# Changing a minibinder against a DinB superfamily protein

The target is a DinB superfamily protein from Gammaproteobacteria.

Target sequence: MTVIEQNLHQLDLIRLILRQVQPEHYRQVKDWPGEPSVGKHIRHVLDHYQQLWLASDSQQLDYRLRLRDEGTQSDPQKALHWIERLQTWLQCLEADELDTQLSYQFAEGTTFTSLQRELDFVASHAVHHLALIHAMLEPWGYPWPEEAGVHSSTREYHKRCAP

Starting binder sequence: STEEQVRFYIQVFAEYFGAPDPPTIEEAEEEFGVESPEELLALFDRLFFDDELTREEYEEMFAKIERAMQ

All structures and outcomes here are model predictions, not experimental measurements.

## Design 1: Q5->S + Y9->R + E59->D

Q: What happens when the starting binder takes Q5->S + Y9->R + E59->D?

A: The predicted loss is large. In helix 1, S5 still touches target W32, but R9 trades packing against target W32 and L132 for a salt bridge to E35. In helix 4, the shorter D59 loses the salt bridge to target R117 and the contact with F121.

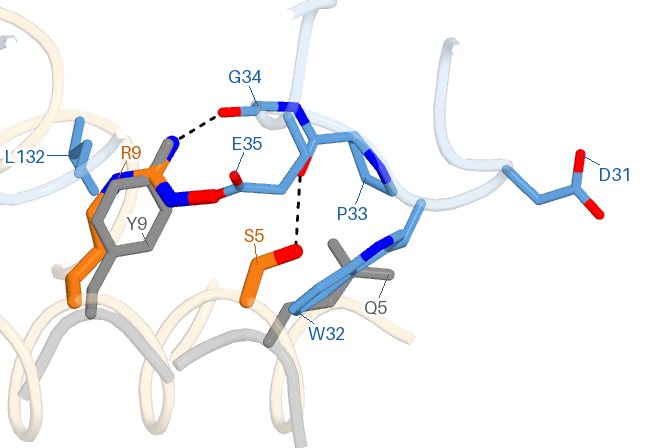
Y9->R and Q5->S near target W32, E35 and L132, with old side chains gray, new ones orange and target residues blue. Here and below, any dashes link polar atoms that lie close in one sampled model; the text counts only contacts that most of the models share.

## Design 2: Y9->F + E56->I

Q: How does the more hydrophobic pair Y9->F + E56->I fare?

A: It underperforms in silico. F9 keeps tyrosine's contacts with target W32 and L132, and binder E56 only grazes target Y104 and F106 before its replacement, so the contacts do not explain the loss.

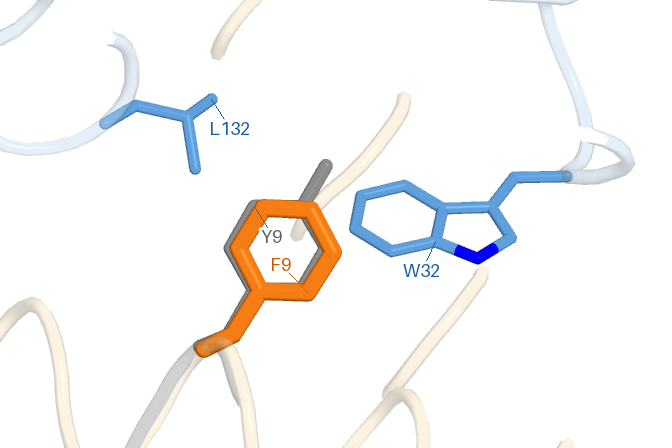
Y9->F beside target W32 and L132.

## Design 3: D51->N + Y58->H + E59->K

Q: What comes of D51->N + Y58->H + E59->K?

A: This is a much poorer predicted binder. Loop residue N51 replaces salt bridges to target R66 and R68 with a hydrogen bond to R66. H58 loses target H125 and the hydrogen bond to H128. K59 cannot pair with target R117 and may repel it.

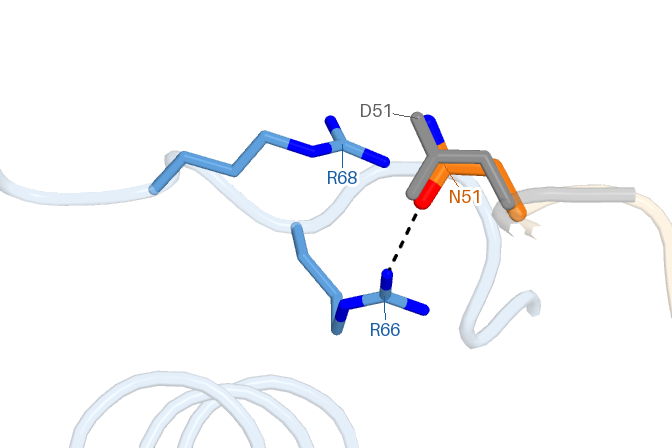
D51->N beside target R66 and R68.

## Design 4: F8->Y + L41->E + R55->G

Q: How does the calculation treat F8->Y + L41->E + R55->G?

A: It strongly disfavors them, and the binder cannot be placed reliably. In the working design, still the starting sequence, R55 lies against target Y104 and F121 and pairs with E118. Glycine has no side chain to do this, which may contribute.

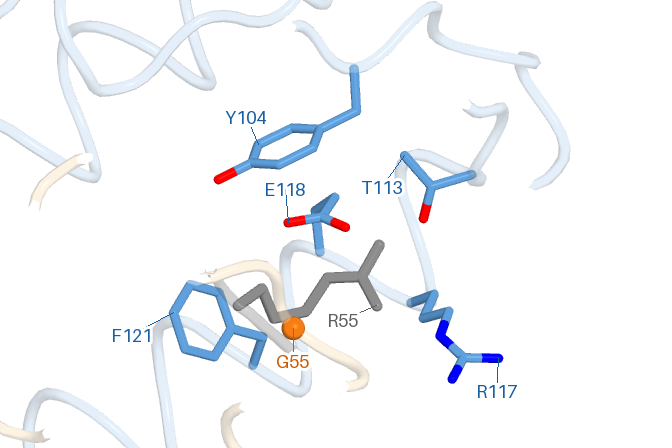
R55->G with target Y104, E118 and F121.

## Design 5: Y16->D + E52->A

Q: Where does Y16->D + E52->A leave the binder?

A: It is far inferior by the score. D16 retains hydrogen bonds to target H128, H151 and T154, but loses the ring's packing against V127, H128, V150 and H151. Binder E52 has little contact to lose, so the missing ring is the likelier cause.

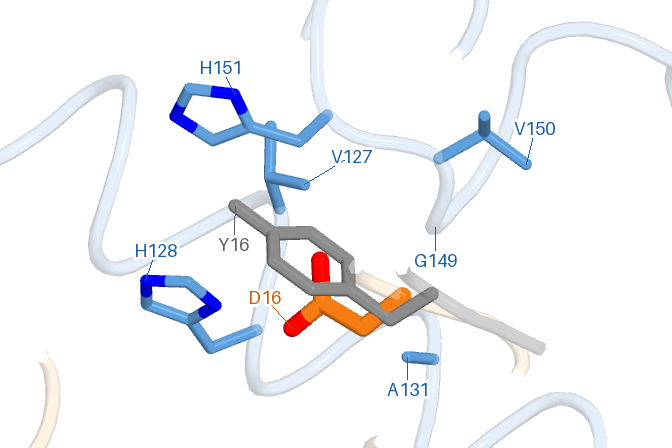
Y16->D among target V127, H128, V150 and H151.

## Design 6: F8->L + F48->H

Q: What if two phenylalanines change, as F8->L + F48->H?

A: The design underperforms badly in silico. L8 keeps target W32 but no longer reaches A135. In helix 3, H48 hydrogen-bonds to target H128 while losing H129 and the backbone bond to H44. Either site may prefer a large nonpolar ring.

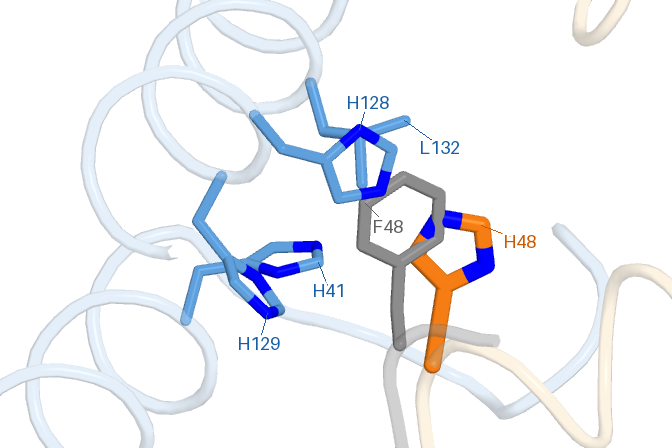
F48->H near target H41, H128, H129 and L132.

## Design 7: L41->D + D51->Q + E59->M

Q: What is the effect of redistributing charge through L41->D + D51->Q + E59->M?

A: A large predicted loss follows, with no dependable model of the complex. Plausibly it costs something to remove the acids paired with target R66, R68 and R117, or to put a charge where leucine meets target P33.

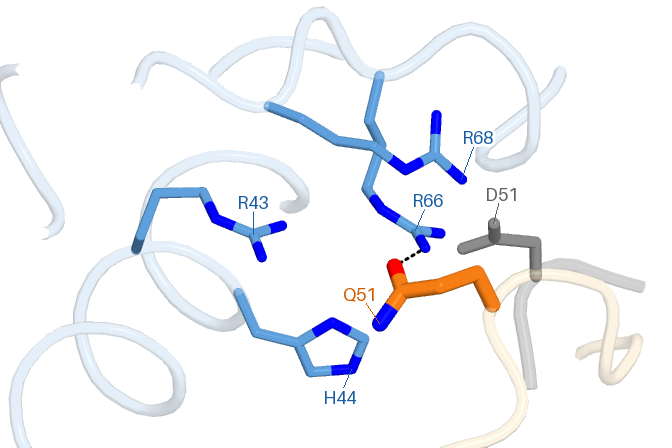
D51->Q with target R43, H44, R66 and R68.

## Design 8: F48->G + F49->Y

Q: How do the neighboring changes F48->G + F49->Y turn out?

A: They are heavily disfavored by the calculation. Y49 stays against target P36 and adds a hydrogen bond to H41, but G48 gives up packing with target H128, H129 and L132. Glycine probably leaves a gap and may loosen helix 3.

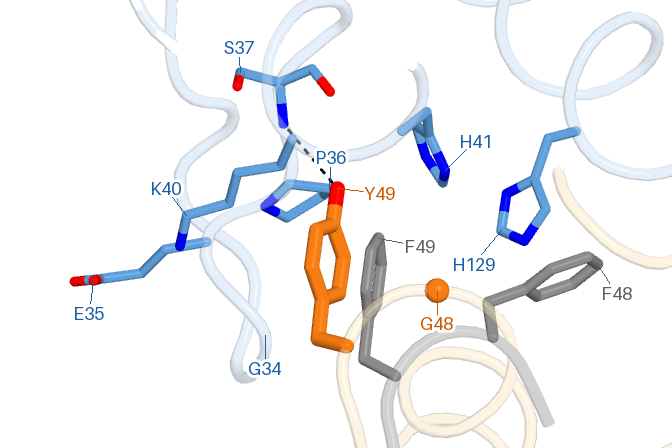
F48->G and F49->Y near target P36, H41 and H129.

## Design 9: F49->A + E52->K + E59->F

Q: What does F49->A + E52->K + E59->F produce?

A: It gives a far poorer predicted binder. A49 is too short to cover target P36, K40 and H41, and K52 finds no lasting partner. F59 still meets target F121 but cannot form the salt bridge to R117.

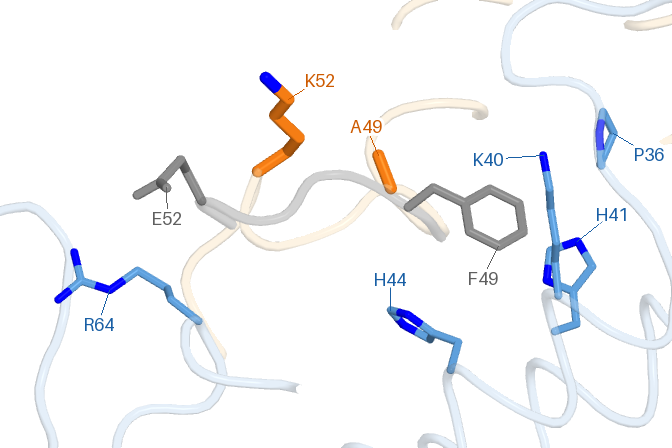
F49->A and E52->K with target P36, K40, H41 and R64.

## Design 10: Q5->W + F49->S + R55->W

Q: How does Q5->W + F49->S + R55->W compare with the working design?

A: By the score it is greatly inferior. W5 adds contact with target D31, but S49 merely brushes target H44. W55 rests against target R117 and F121 without arginine's bonds to Y104, T113 and E118. The added bulk apparently cannot offset these losses.

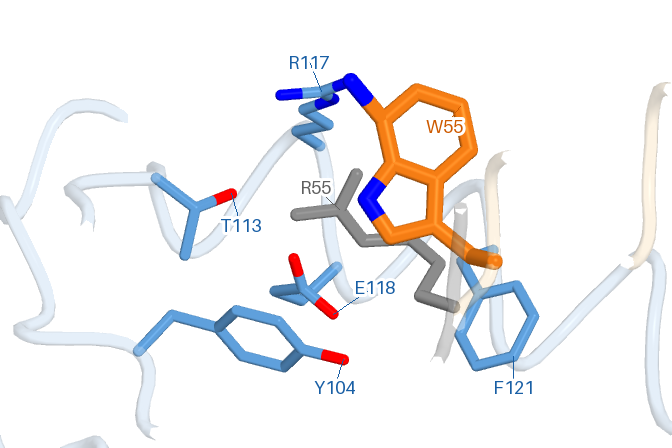
R55->W among target Y104, R117, E118 and F121.

## Design 11: F48->A + R55->P

Q: What follows from F48->A + R55->P?

A: The result is a predicted loss. A48 preserves the backbone hydrogen bond to target H44 but sheds the ring's packing. P55 sits against target Y63, Y104 and F121, with no charge to offer E118.

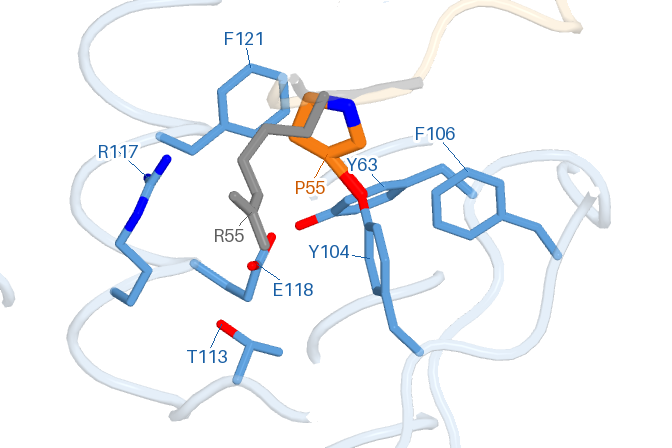
R55->P near target Y63, Y104, E118 and F121.

## Design 12: V12->A + Y16->H

Q: What happens with the smaller side chains of V12->A + Y16->H?

A: The pair outperforms the start in silico and becomes the working design. A12 keeps target L132 while releasing A131. H16 loses target V150 but, unlike aspartate, holds a ring against V127, H128 and H151, and it hydrogen-bonds to the backbone of G149 and H151. Binder F8 also gains target K30, L132 and M136. Smaller residues may let helix 1 settle closer, though neither change is tested alone.

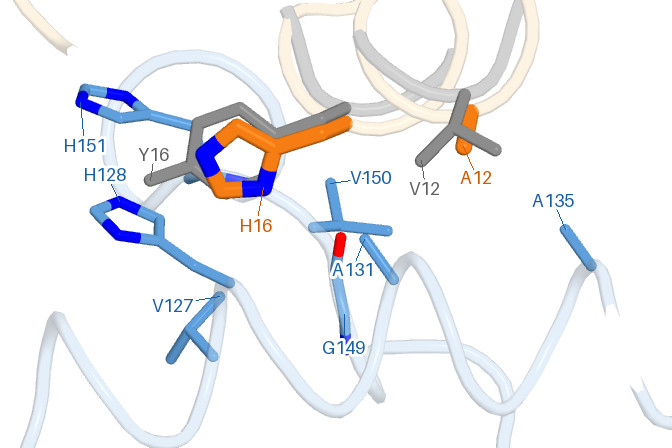
V12->A and Y16->H near target H128, A131, G149 and H151.

## Design 13: S1->G + D51->P

Q: With A12 and H16 in place, what does S1->G + D51->P do?

A: The score is about level, and neither change is kept. Binder position 1 has no stable contact either way. P51 gives up the salt bridges to target R66 and R68, suggesting that they are dispensable here.

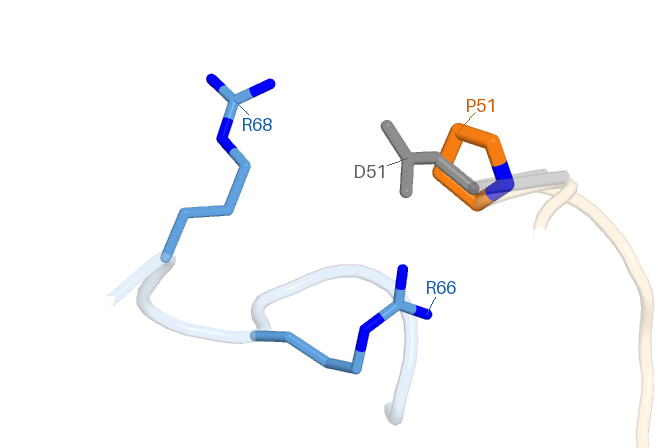
D51->P beside target R66 and R68.

## Design 14: S1->G + R55->P + F62->I

Q: How does S1->G + R55->P + F62->I perform?

A: The calculation disfavors it. I62 touches target H128 as phenylalanine does, whereas P55 loses the salt bridge to target E118 and the backbone hydrogen bond to Y104.

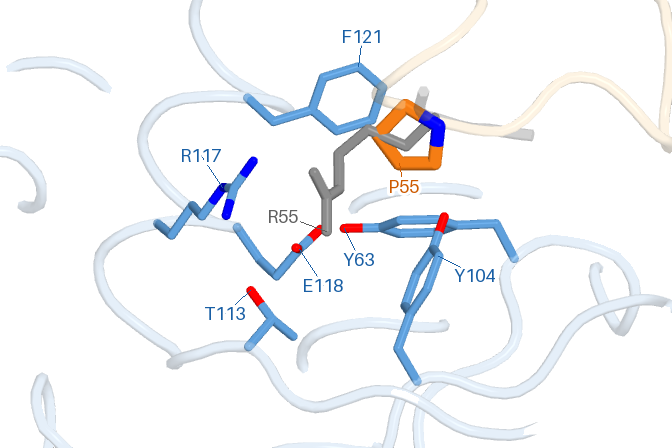
R55->P with target Y63, Y104, R117 and E118.

## Design 15: S1->G + R55->P

Q: And what of S1->G + R55->P with binder F62 left intact?

A: This too is a poorer predicted binder than the working design, so the loss does not require I62. P55 again lacks the bonds to target E118 and Y104. Since G1 also appears in the neutral design 13, replacing R55 is the likely cause.

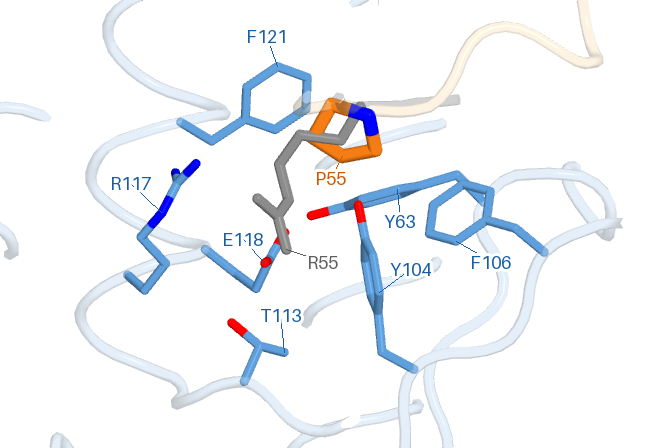
R55->P among target Y104, F106, E118 and F121.

## Design 16: Y9->V + L41->V + R55->Y

Q: Where does Y9->V + L41->V + R55->Y stand?

A: It underperforms by a wide margin in silico. V9 keeps target W32 but exchanges L132 for P33, which binder V41 also touches. Y55 hydrogen-bonds to target D120 but loses Y104 and E118, again suggesting that a ring does not substitute for arginine.

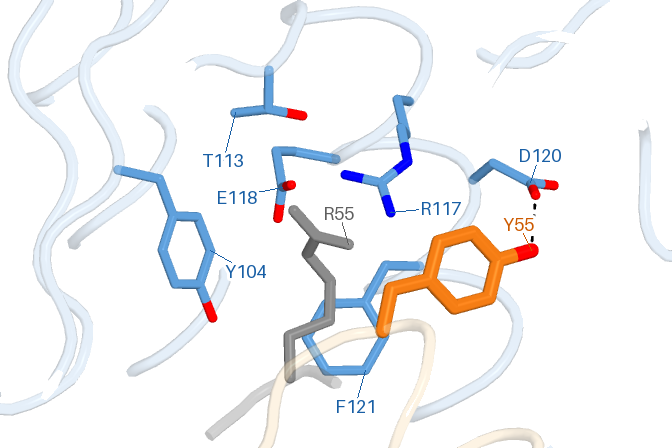
R55->Y near target Y104, E118, D120 and F121.

## Design 17: Q5->G + D51->P + E52->D

Q: What results from Q5->G + D51->P + E52->D?

A: It is a predicted gain, and all three changes join the working design. G5 has only faint contact with target W32, which now meets binder L41 and hydrogen-bonds to binder D45. P51 leans on target R66, and D52, like glutamate, just skims target R64. Removing glutamine may make room around target W32, and proline may steady the binder's loop, but their shares cannot be separated.

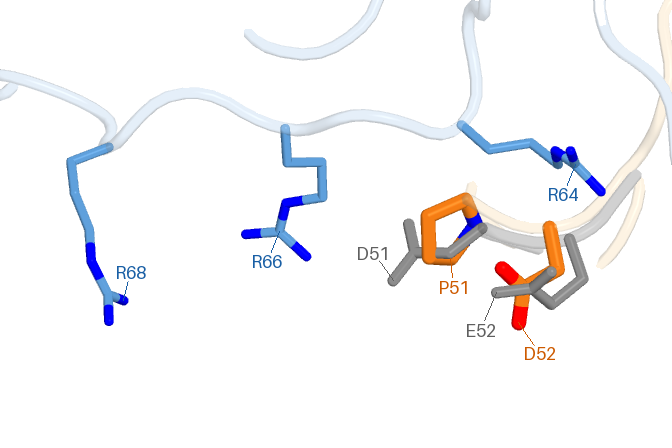
D51->P and E52->D beside target R64, R66 and R68.

## The resulting binder

Design 17 is the best overall and a far better predicted binder than the start. It carries Q5->G + V12->A + Y16->H + D51->P + E52->D.

Final sequence: STEEGVRFYIQAFAEHFGAPDPPTIEEAEEEFGVESPEELLALFDRLFFDPDLTREEYEEMFAKIERAMQ

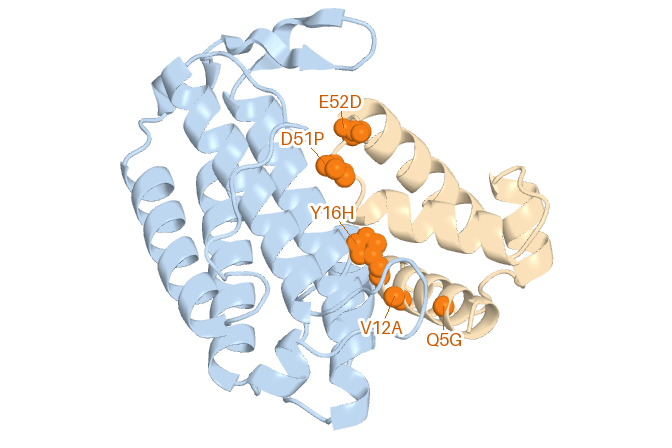
The final complex, with the target pale blue, the binder pale orange and side chains that differ from the start as orange spheres.

## What this target wants

The predictions favor rings along the target helix bearing F121, H128 and L132, supplied by binder F8, Y9, H16, F48 and Y58. Binder F49 adds another against target P36, K40 and H41. At binder position 16, they favor a compact ring that can hydrogen-bond to the target's G149 and H151 backbone, together with a small residue at position 12.

Charge appears most useful on helix 4, where binder R55 pairs with target E118 and binder E59 with target R117. The acid at binder position 51 seems optional, since proline serves there, alongside G5 and D52.

The calculation disfavors designs that shrink binder F48 or F49, put aspartate at position 16, or replace R55 or E59. Those with an acid at position 41 yield no reliable complex. Because changes always come in groups, these preferences are inferences, with the clearest support for keeping R55.